A nanobody against holo-[acyl-carrier-protein] synthase

Let's begin with a glutamate. It sits on a helix of our target, bacterial holo-[acyl-carrier-protein] synthase, and the CDR2 loop of our nanobody gathers around it. Nearby lie several leucines and a loop bearing a threonine and an arginine. Every structure and binding effect here is computed, not measured.

The target sequence is: MIIGTGIDLVDIPRFERTLERTPRLLQRLFAPSERTLRLASLAARYAAKEALIKALGGSDGVHWTEIEIASEPSGRPVFVLSGSTAAVVAERGITSLHLSMSHDAGLATAFVVAEGAPL

The starting nanobody is: QVQLVESGGGLVQPGGSLRLSCAASGFTFKEYIMTWVRQAPGKGPEWIATIFWRGKTDYADSTKGRFTISRDNAKNTLYLQMTSLKPEDTALYYCARGFDVDLDEGNSPYRGPGTQVTVSS

Structure prediction before any mutation:
């Protein structure tokens, strides 16, 4: 069953300006391994984290650096969650998270579907 | 294949100046944040400066005002202009891709081999 969905859209130039104005924000939003990525990939991951939070219906117990995005061998993005964020997802009865990301025309977007058993 | 190659190091007297270069290849340089790091003998890595995509910079307190990070996106080259050099600036200097102020033993997966800077009388 679908427990929640989330979508987010990021203006890459505006995202860039925000990070340049507040350089330490990058450390608050991204894990160390993510901080080596190109701008468009950072923007897409930002969109993915926002979309996940929307799919959860709130941010209580969610920490942004505990949300990582990895690639399957096919190139498909997947969430890798840790810490209290992983616990929140499990407590909501979520057994599967689905993620799609794209960037084009100066925009990055992500779509998340949370599946599981209703509580 | 990602490559970063530093140059411009050497022996210099206290109060002197050096300009380090980092030649980048194998990736679209302008799309990445770039960083300078140094490591003195027997010490852990030390973050020096970071430069963002359009030239915004951030500096460590130890080098602020003496060192200037810059980039030339057309030449795929990162620079560190060092002035008023002191013996404590003696270190291996290397460039890295990304922003990494929480250095955990120079933990960027994409760094160069470094260039030695020695400040001595």
């Amino acid at each position: 069953m679908i427990i929640g969905t989330g979508i987010d859209l990021v203006d890459i130039p505006r995202f860039e300006r925000t990070l340049e104005r507040t350089p330490r924000l990058l450390q608050r939003l991204f894990a160390p391994s993510e901080r080596t990525l190109r701008l468009a990939s950072l923007a897409a991951r930002y969109a993915a984290k926002e979309a996940l939070i929307k799919a959860l219906g709130g941010s209580d117990g969610v920490h942004w650096t505990e949300i990582e995005i990895a690639s399957e061998p096919s190139g498909r993005p997947v969430f890798v969650l840790s810490g209290s964020t992983a616990a929140v997802v499990a407590e909501r009865g979520i057994t599967s998270l689905h993620l799609s990301m794209s960037h084009d025309a100066g925009l990055a977007t992500a779509f998340v579907v949370a599946e599981g058993a209703p509580l | 294949q990602v490559q970063l190659v530093e140059s411009g190091g050497g022996l210099v007297q206290p109060g002197g100046s050096l300009r380090l270069s980092c030649a980048a290849s194998g990736f679209t340089f302008k799309e990445y944040i770039m960083t300078w790091v140094r490591q003195a003998p027997g010490k852990g890595p030390e973050w020096i400066a970071t430069i963002f995509w359009r030239g915004k910079t951030d500096y460590a307190d130890s080098t602020k005002g003496r060192f200037t990070i810059s980039r030339d996106n057309a030449k795929n080259t990162l620079y560190l202009q060092m002035t008023s050099l002191k013996p404590e600036d003696t270190a291996l200097y290397y460039c890295a891709r990304g922003f990494d102020v929480d250095l955990d033993e120079g933990n960027s997966p994409y760094r160069g081999p470094g260039t030695q800077v020695t400040v001595s009388s």

Numbering runs sequentially along each chain, without an antibody scheme, and our glutamate is Glu20. Each mutant is made from, and compared with, the best design so far, which I'll call the template.

What Y32D produces is far weaker predicted binding. Tyr32, in the binder's CDR1, lies against the target loop of Thr36, Leu37 and Arg38. With aspartate there, the nanobody has no reliable placement. A short, charged side chain probably cannot cover the surface that the ring covers.

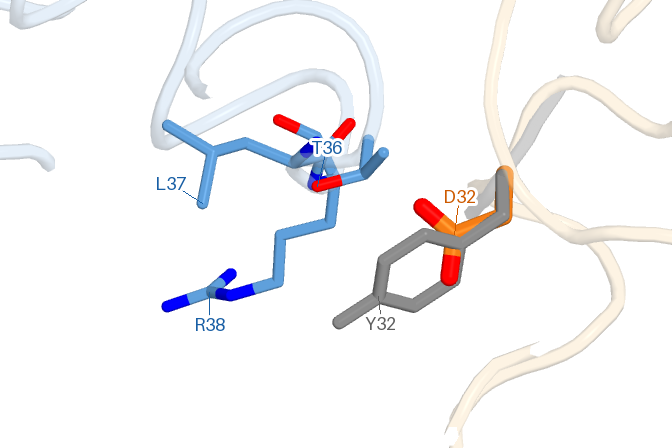
Y32D laid onto the template's pose, with the old side chain gray, the new one orange, and target Thr36, Leu37 and Arg38 blue. Only one of the repeated predictions is pictured each time, with dashes for its possible hydrogen bonds; the text counts only contacts that most of the models share.

The Y32F mutant is predicted to engage the target about as strongly as the template. Phenylalanine rests on the same loop residues, which suggests that the ring does the work and the hydroxyl is dispensable. With nothing gained, we keep tyrosine.

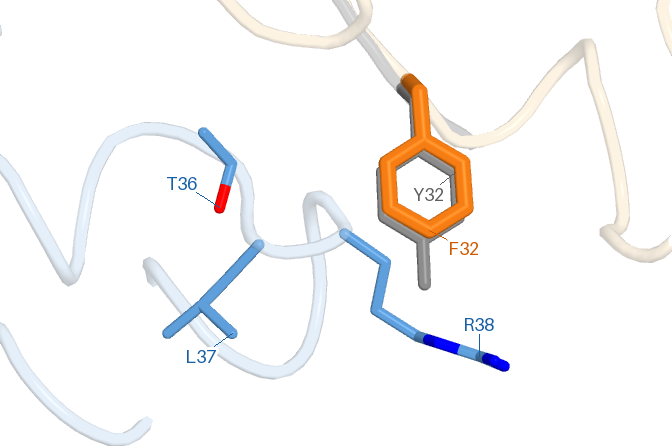
Y32F beside target Thr36, Leu37 and Arg38.

It seems from the prediction that W53D binds far less strongly. Trp53 in CDR2 spreads across the target's Glu16, Leu19, Glu20, Leu39 and Leu42, and its backbone hydrogen-bonds to Glu20. The mutant yields no trustworthy complex, plausibly because aspartate uncovers the leucines and brings negative charge toward the glutamates.

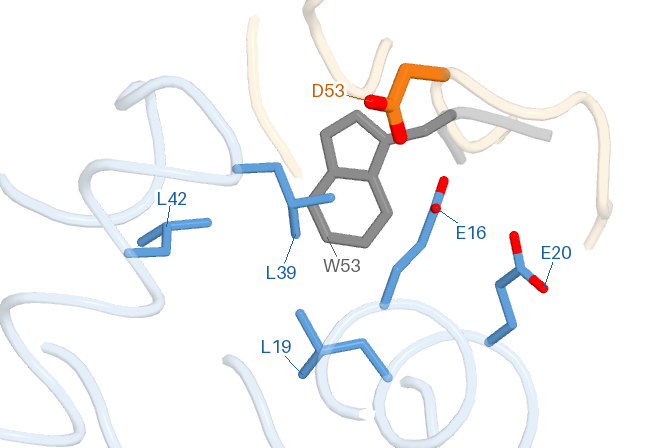
W53D among target Glu16, Leu19, Glu20, Leu39 and Leu42.

If we give the binder E31D, we can expect it to bind much as before. Glu31 in CDR1 leans on the target's Arg38, forms a salt bridge with it, and shares a backbone-to-backbone hydrogen bond with target Leu39. The shorter aspartate keeps only that backbone bond, so the salt bridge appears optional. Glu31 stays.

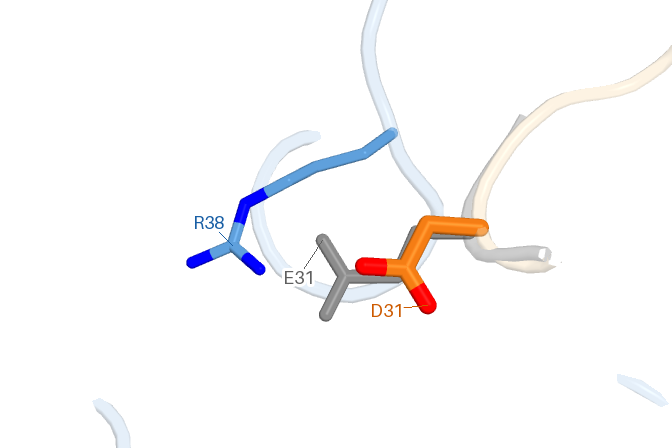
E31D next to target Arg38.

What K56S produces is tighter predicted binding. Lys56 in CDR2 simply rests against the target's Glu20. Serine keeps that contact and adds hydrogen bonds involving both the side chain and the backbone of the glutamate. You might expect lysine to suit an acidic neighbor, but it makes no salt bridge here, and a small hydroxyl apparently fits the geometry better. This mutant becomes the template.

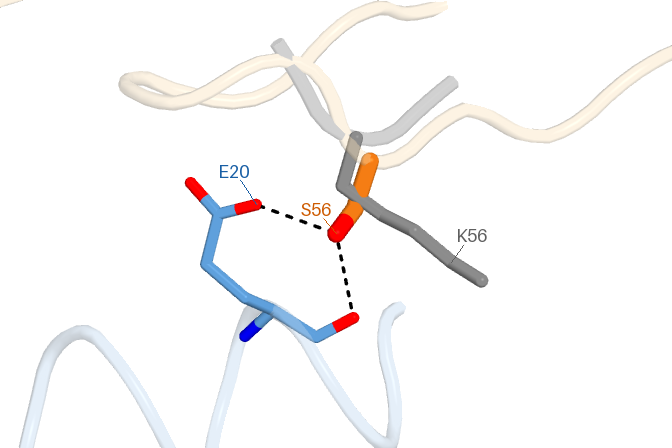
K56S next to target Glu20.

The E31I mutant is predicted to engage the target far less strongly. In the current template, Glu31 touches target Arg38 and holds its backbone bond to Leu39; with isoleucine, the docking becomes uncertain. Since aspartate is tolerated, this spot may need an acidic or polar group near the arginine, or the branched isoleucine may disturb the backbone.

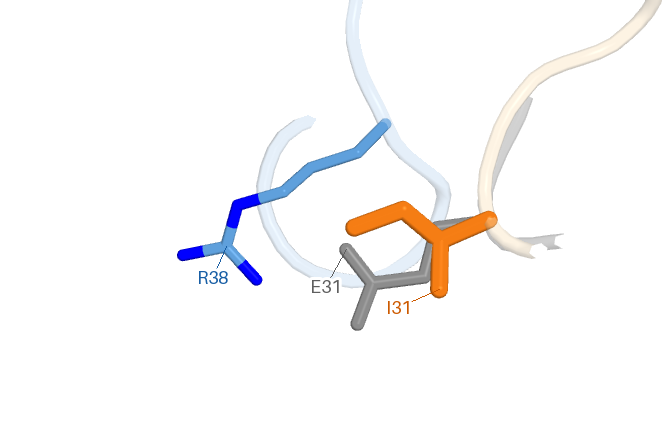
E31I next to target Arg38.

It seems that F99Y binds more strongly than the template, as modelled. Phe99 in CDR3 sits against the target's Leu26 and Gln27, with its backbone bonded to that of Arg35. Tyrosine preserves all this and adds a hydrogen bond to Gln27. A ring with a polar tip plausibly suits a patch where leucine adjoins glutamine, though the new bond need not be the whole reason. We carry F99Y forward.

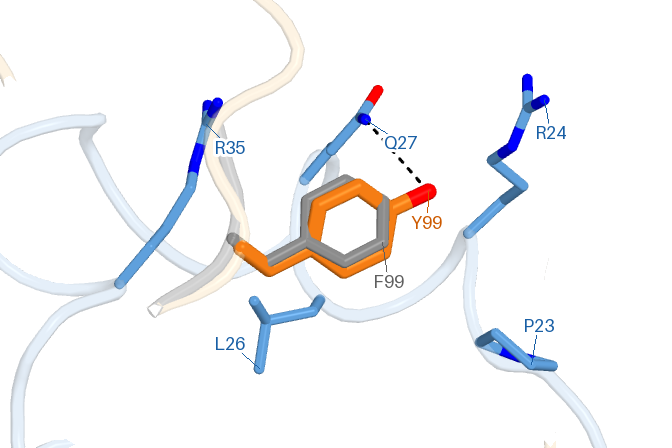
F99Y among target Pro23, Arg24, Leu26, Gln27 and Arg35.

If we give the binder W53R, it is expected to bind far worse. Tryptophan's broad contact gives way to a complex with no dependable arrangement. Arginine could in principle pair with the target's Glu16 or Glu20, yet it fares as poorly as aspartate. I infer that covering the leucines with a large hydrophobic face matters more than matching charge.

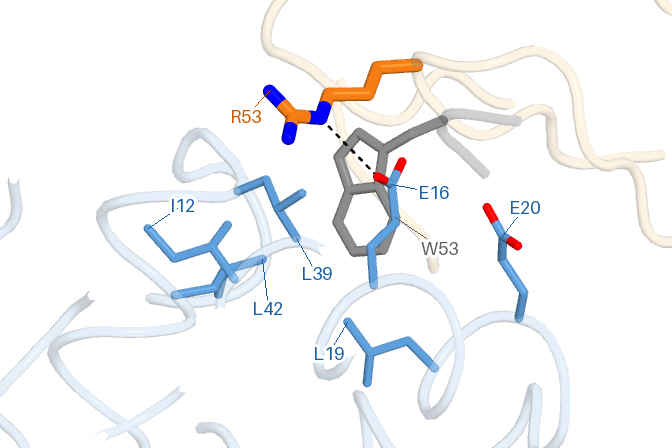
W53R among target Ile12, Glu16, Leu19, Glu20, Leu39 and Leu42.

What R97Q produces is essentially unaltered predicted binding. Arg97 in CDR3 only grazes the target's Thr36, and glutamine does the same. The positive charge seems to contribute little to the interface, and the template stands.

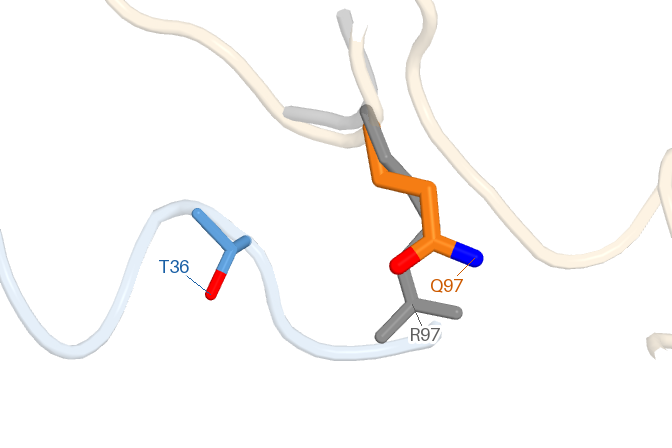
R97Q near target Thr36.

The F52Y mutant is predicted to engage the target less strongly. In this template, Phe52 of CDR2 lies on the target's Leu19 and Pro23. Tyrosine keeps both, reaches Glu20 and hydrogen-bonds to the backbone of Pro23, so the contacts don't explain the loss. Perhaps taking the hydroxyl out of water costs more than its bond repays. We keep phenylalanine.

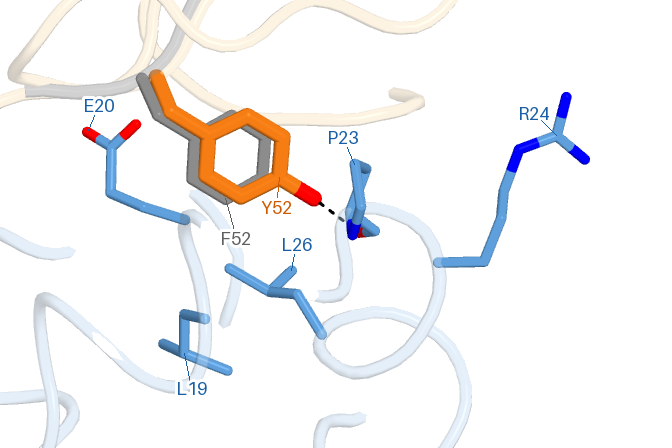
F52Y among target Leu19, Glu20, Pro23, Arg24 and Leu26.

It seems from the prediction that Y99K binds far less strongly. The binder's Tyr99 covers target Leu26 and Gln27 and bonds to Gln27 and Arg35, whereas the lysine mutant cannot be placed with any assurance. Both aromatic residues support the complex, so a flexible, charged chain is probably a poor substitute for a flat ring.

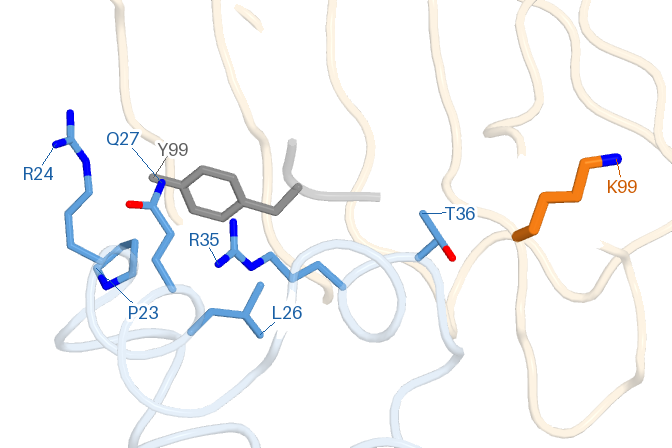
Y99K laid onto the template's pose, among target Pro23, Arg24, Leu26, Gln27, Arg35 and Thr36.

If we give the binder V101N, we can expect about the same binding. Val101 in CDR3 brushes the target's Gln27, and asparagine turns that into a hydrogen bond. It may merely be trading a bond to water for one to the target. The mutation is not kept.

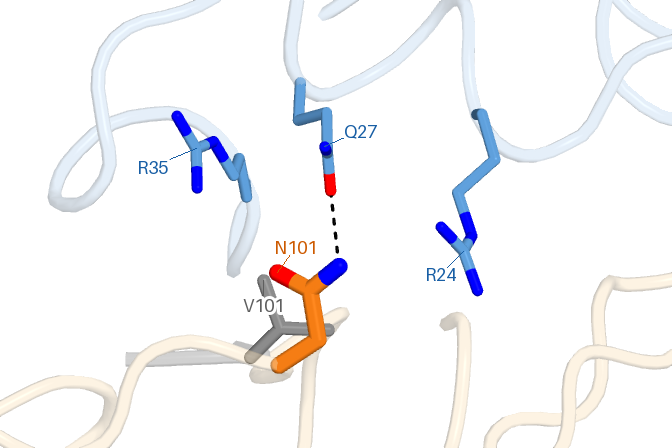
V101N near target Arg24, Gln27 and Arg35.

What Y59Q produces is little change in predicted binding. Tyr59 in CDR2 has only a glancing contact with target Arg24, and glutamine makes no lasting contact. Elsewhere, the binder's Tyr99 loses its hydrogen bond to target Gln27 at no evident cost, which cautions us against crediting that bond alone for F99Y. Tyr59 stays.

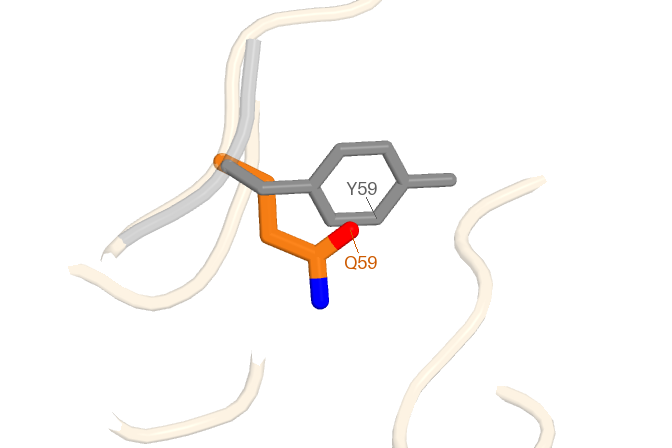
Y59Q, with no target residue close enough to be drawn.

The D100V mutant is predicted to engage the target more strongly. Asp100 in CDR3 has no persistent partner on the target, and valine just skims Thr36. Farther along CDR3, however, Asn107 gains a hydrogen bond to the backbone of target Pro32. The benefit may therefore be indirect, with removal of the charge or addition of a compact, branched group helping the loop settle. D100V joins the template.

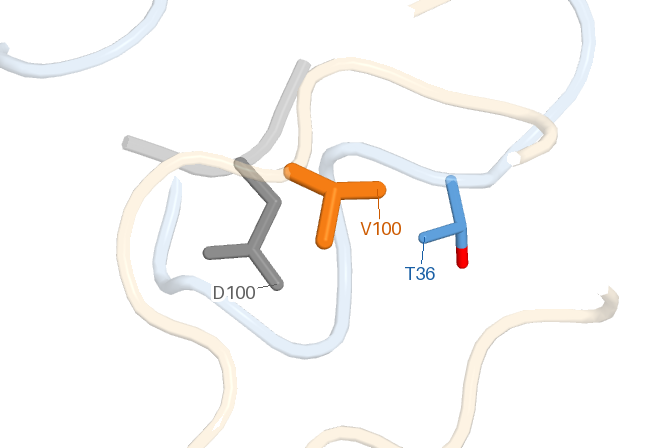
D100V near target Thr36.

It seems that V100Y, as modelled, binds less strongly. Tyrosine presses on target Thr36, which valine hardly reaches, and the binder's Pro109 now meets Thr36 too. But the binder's Tyr99 loses both its packing and its hydrogen bond with target Gln27. The bulky ring probably shifts CDR3, buying new contact at the expense of a more useful one. Valine stays.

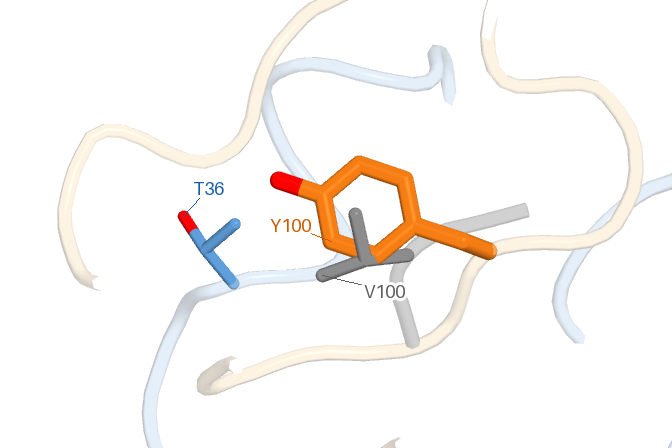
V100Y near target Thr36.

If we give the binder Y32R, it is expected to bind far worse. Tyr32 here rests on target Leu37 and Arg38. Arginine keeps those contacts and hydrogen-bonds to the backbone of Thr36, while the binder's Asn107 loses its bond to target Pro32. Repulsion from Arg38 may contribute, but taken with the aspartate and phenylalanine mutants, the simplest reading is that this position needs a neutral aromatic ring.

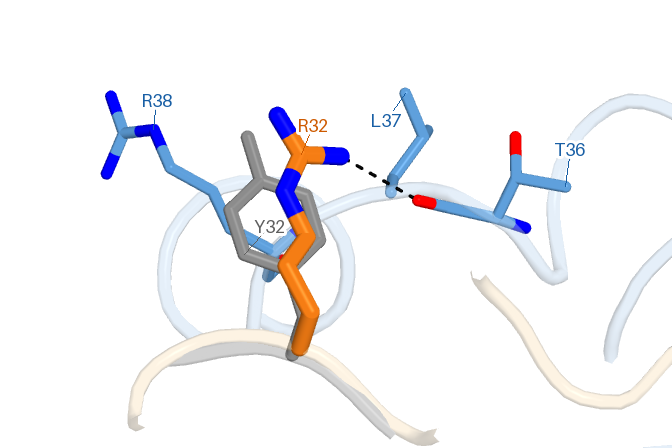
Y32R beside target Thr36, Leu37 and Arg38.

What I33T produces is about the same predicted binding. Ile33 in CDR1 lies against target Leu26; threonine gives that up and makes faint contact with Arg35. Leu26 may be adequately covered by the binder's Tyr99. We keep isoleucine.

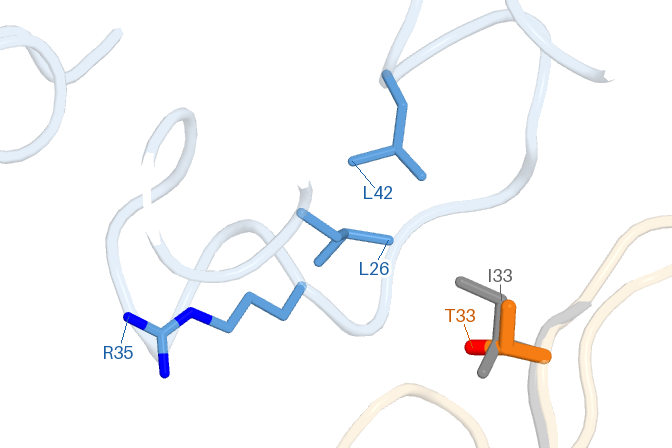
I33T near target Leu26, Arg35 and Leu42.

The best design in the series is thus K56S+F99Y+D100V, and it is predicted to bind far better than the starting nanobody.

Its sequence is: QVQLVESGGGLVQPGGSLRLSCAASGFTFKEYIMTWVRQAPGKGPEWIATIFWRGSTDYADSTKGRFTISRDNAKNTLYLQMTSLKPEDTALYYCARGYVVDLDEGNSPYRGPGTQVTVSS

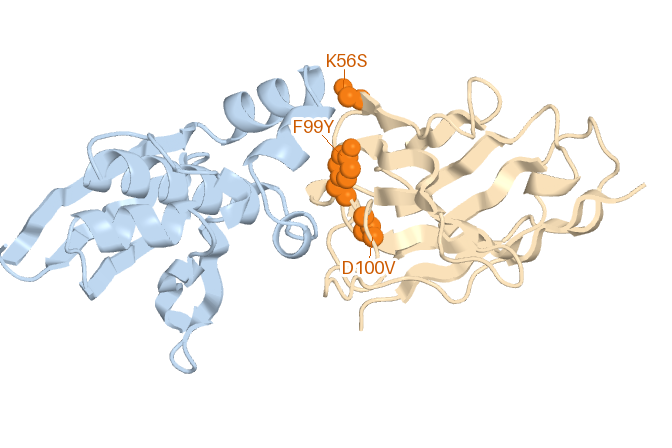
The whole final complex, with the target pale blue, the binder pale orange, and side chains that differ from the start as orange spheres.

So what does this target want from a binder? The predictions favor an interface carried by aromatic rings: Trp53 over the target's Leu19, Leu39 and Leu42, tyrosine or phenylalanine at binder position 32 against the loop at Leu37 and Arg38, and Tyr99 on the target's Leu26 and Gln27. At binder position 52, facing Leu19 and Pro23, they prefer phenylalanine to tyrosine.

Around those rings, they favor a small hydrogen-bonding serine at position 56 to meet the target's Glu20, an acidic residue at 31 with its backbone paired to target Leu39, and a compact valine at 100. Binder positions 33, 59, 97 and 101 each tolerate the mutation tried. The predictions argue against charged replacements for the rings at 32, 53 and 99, isoleucine at 31, and a bulky ring at 100, even where the replacement offers an extra contact.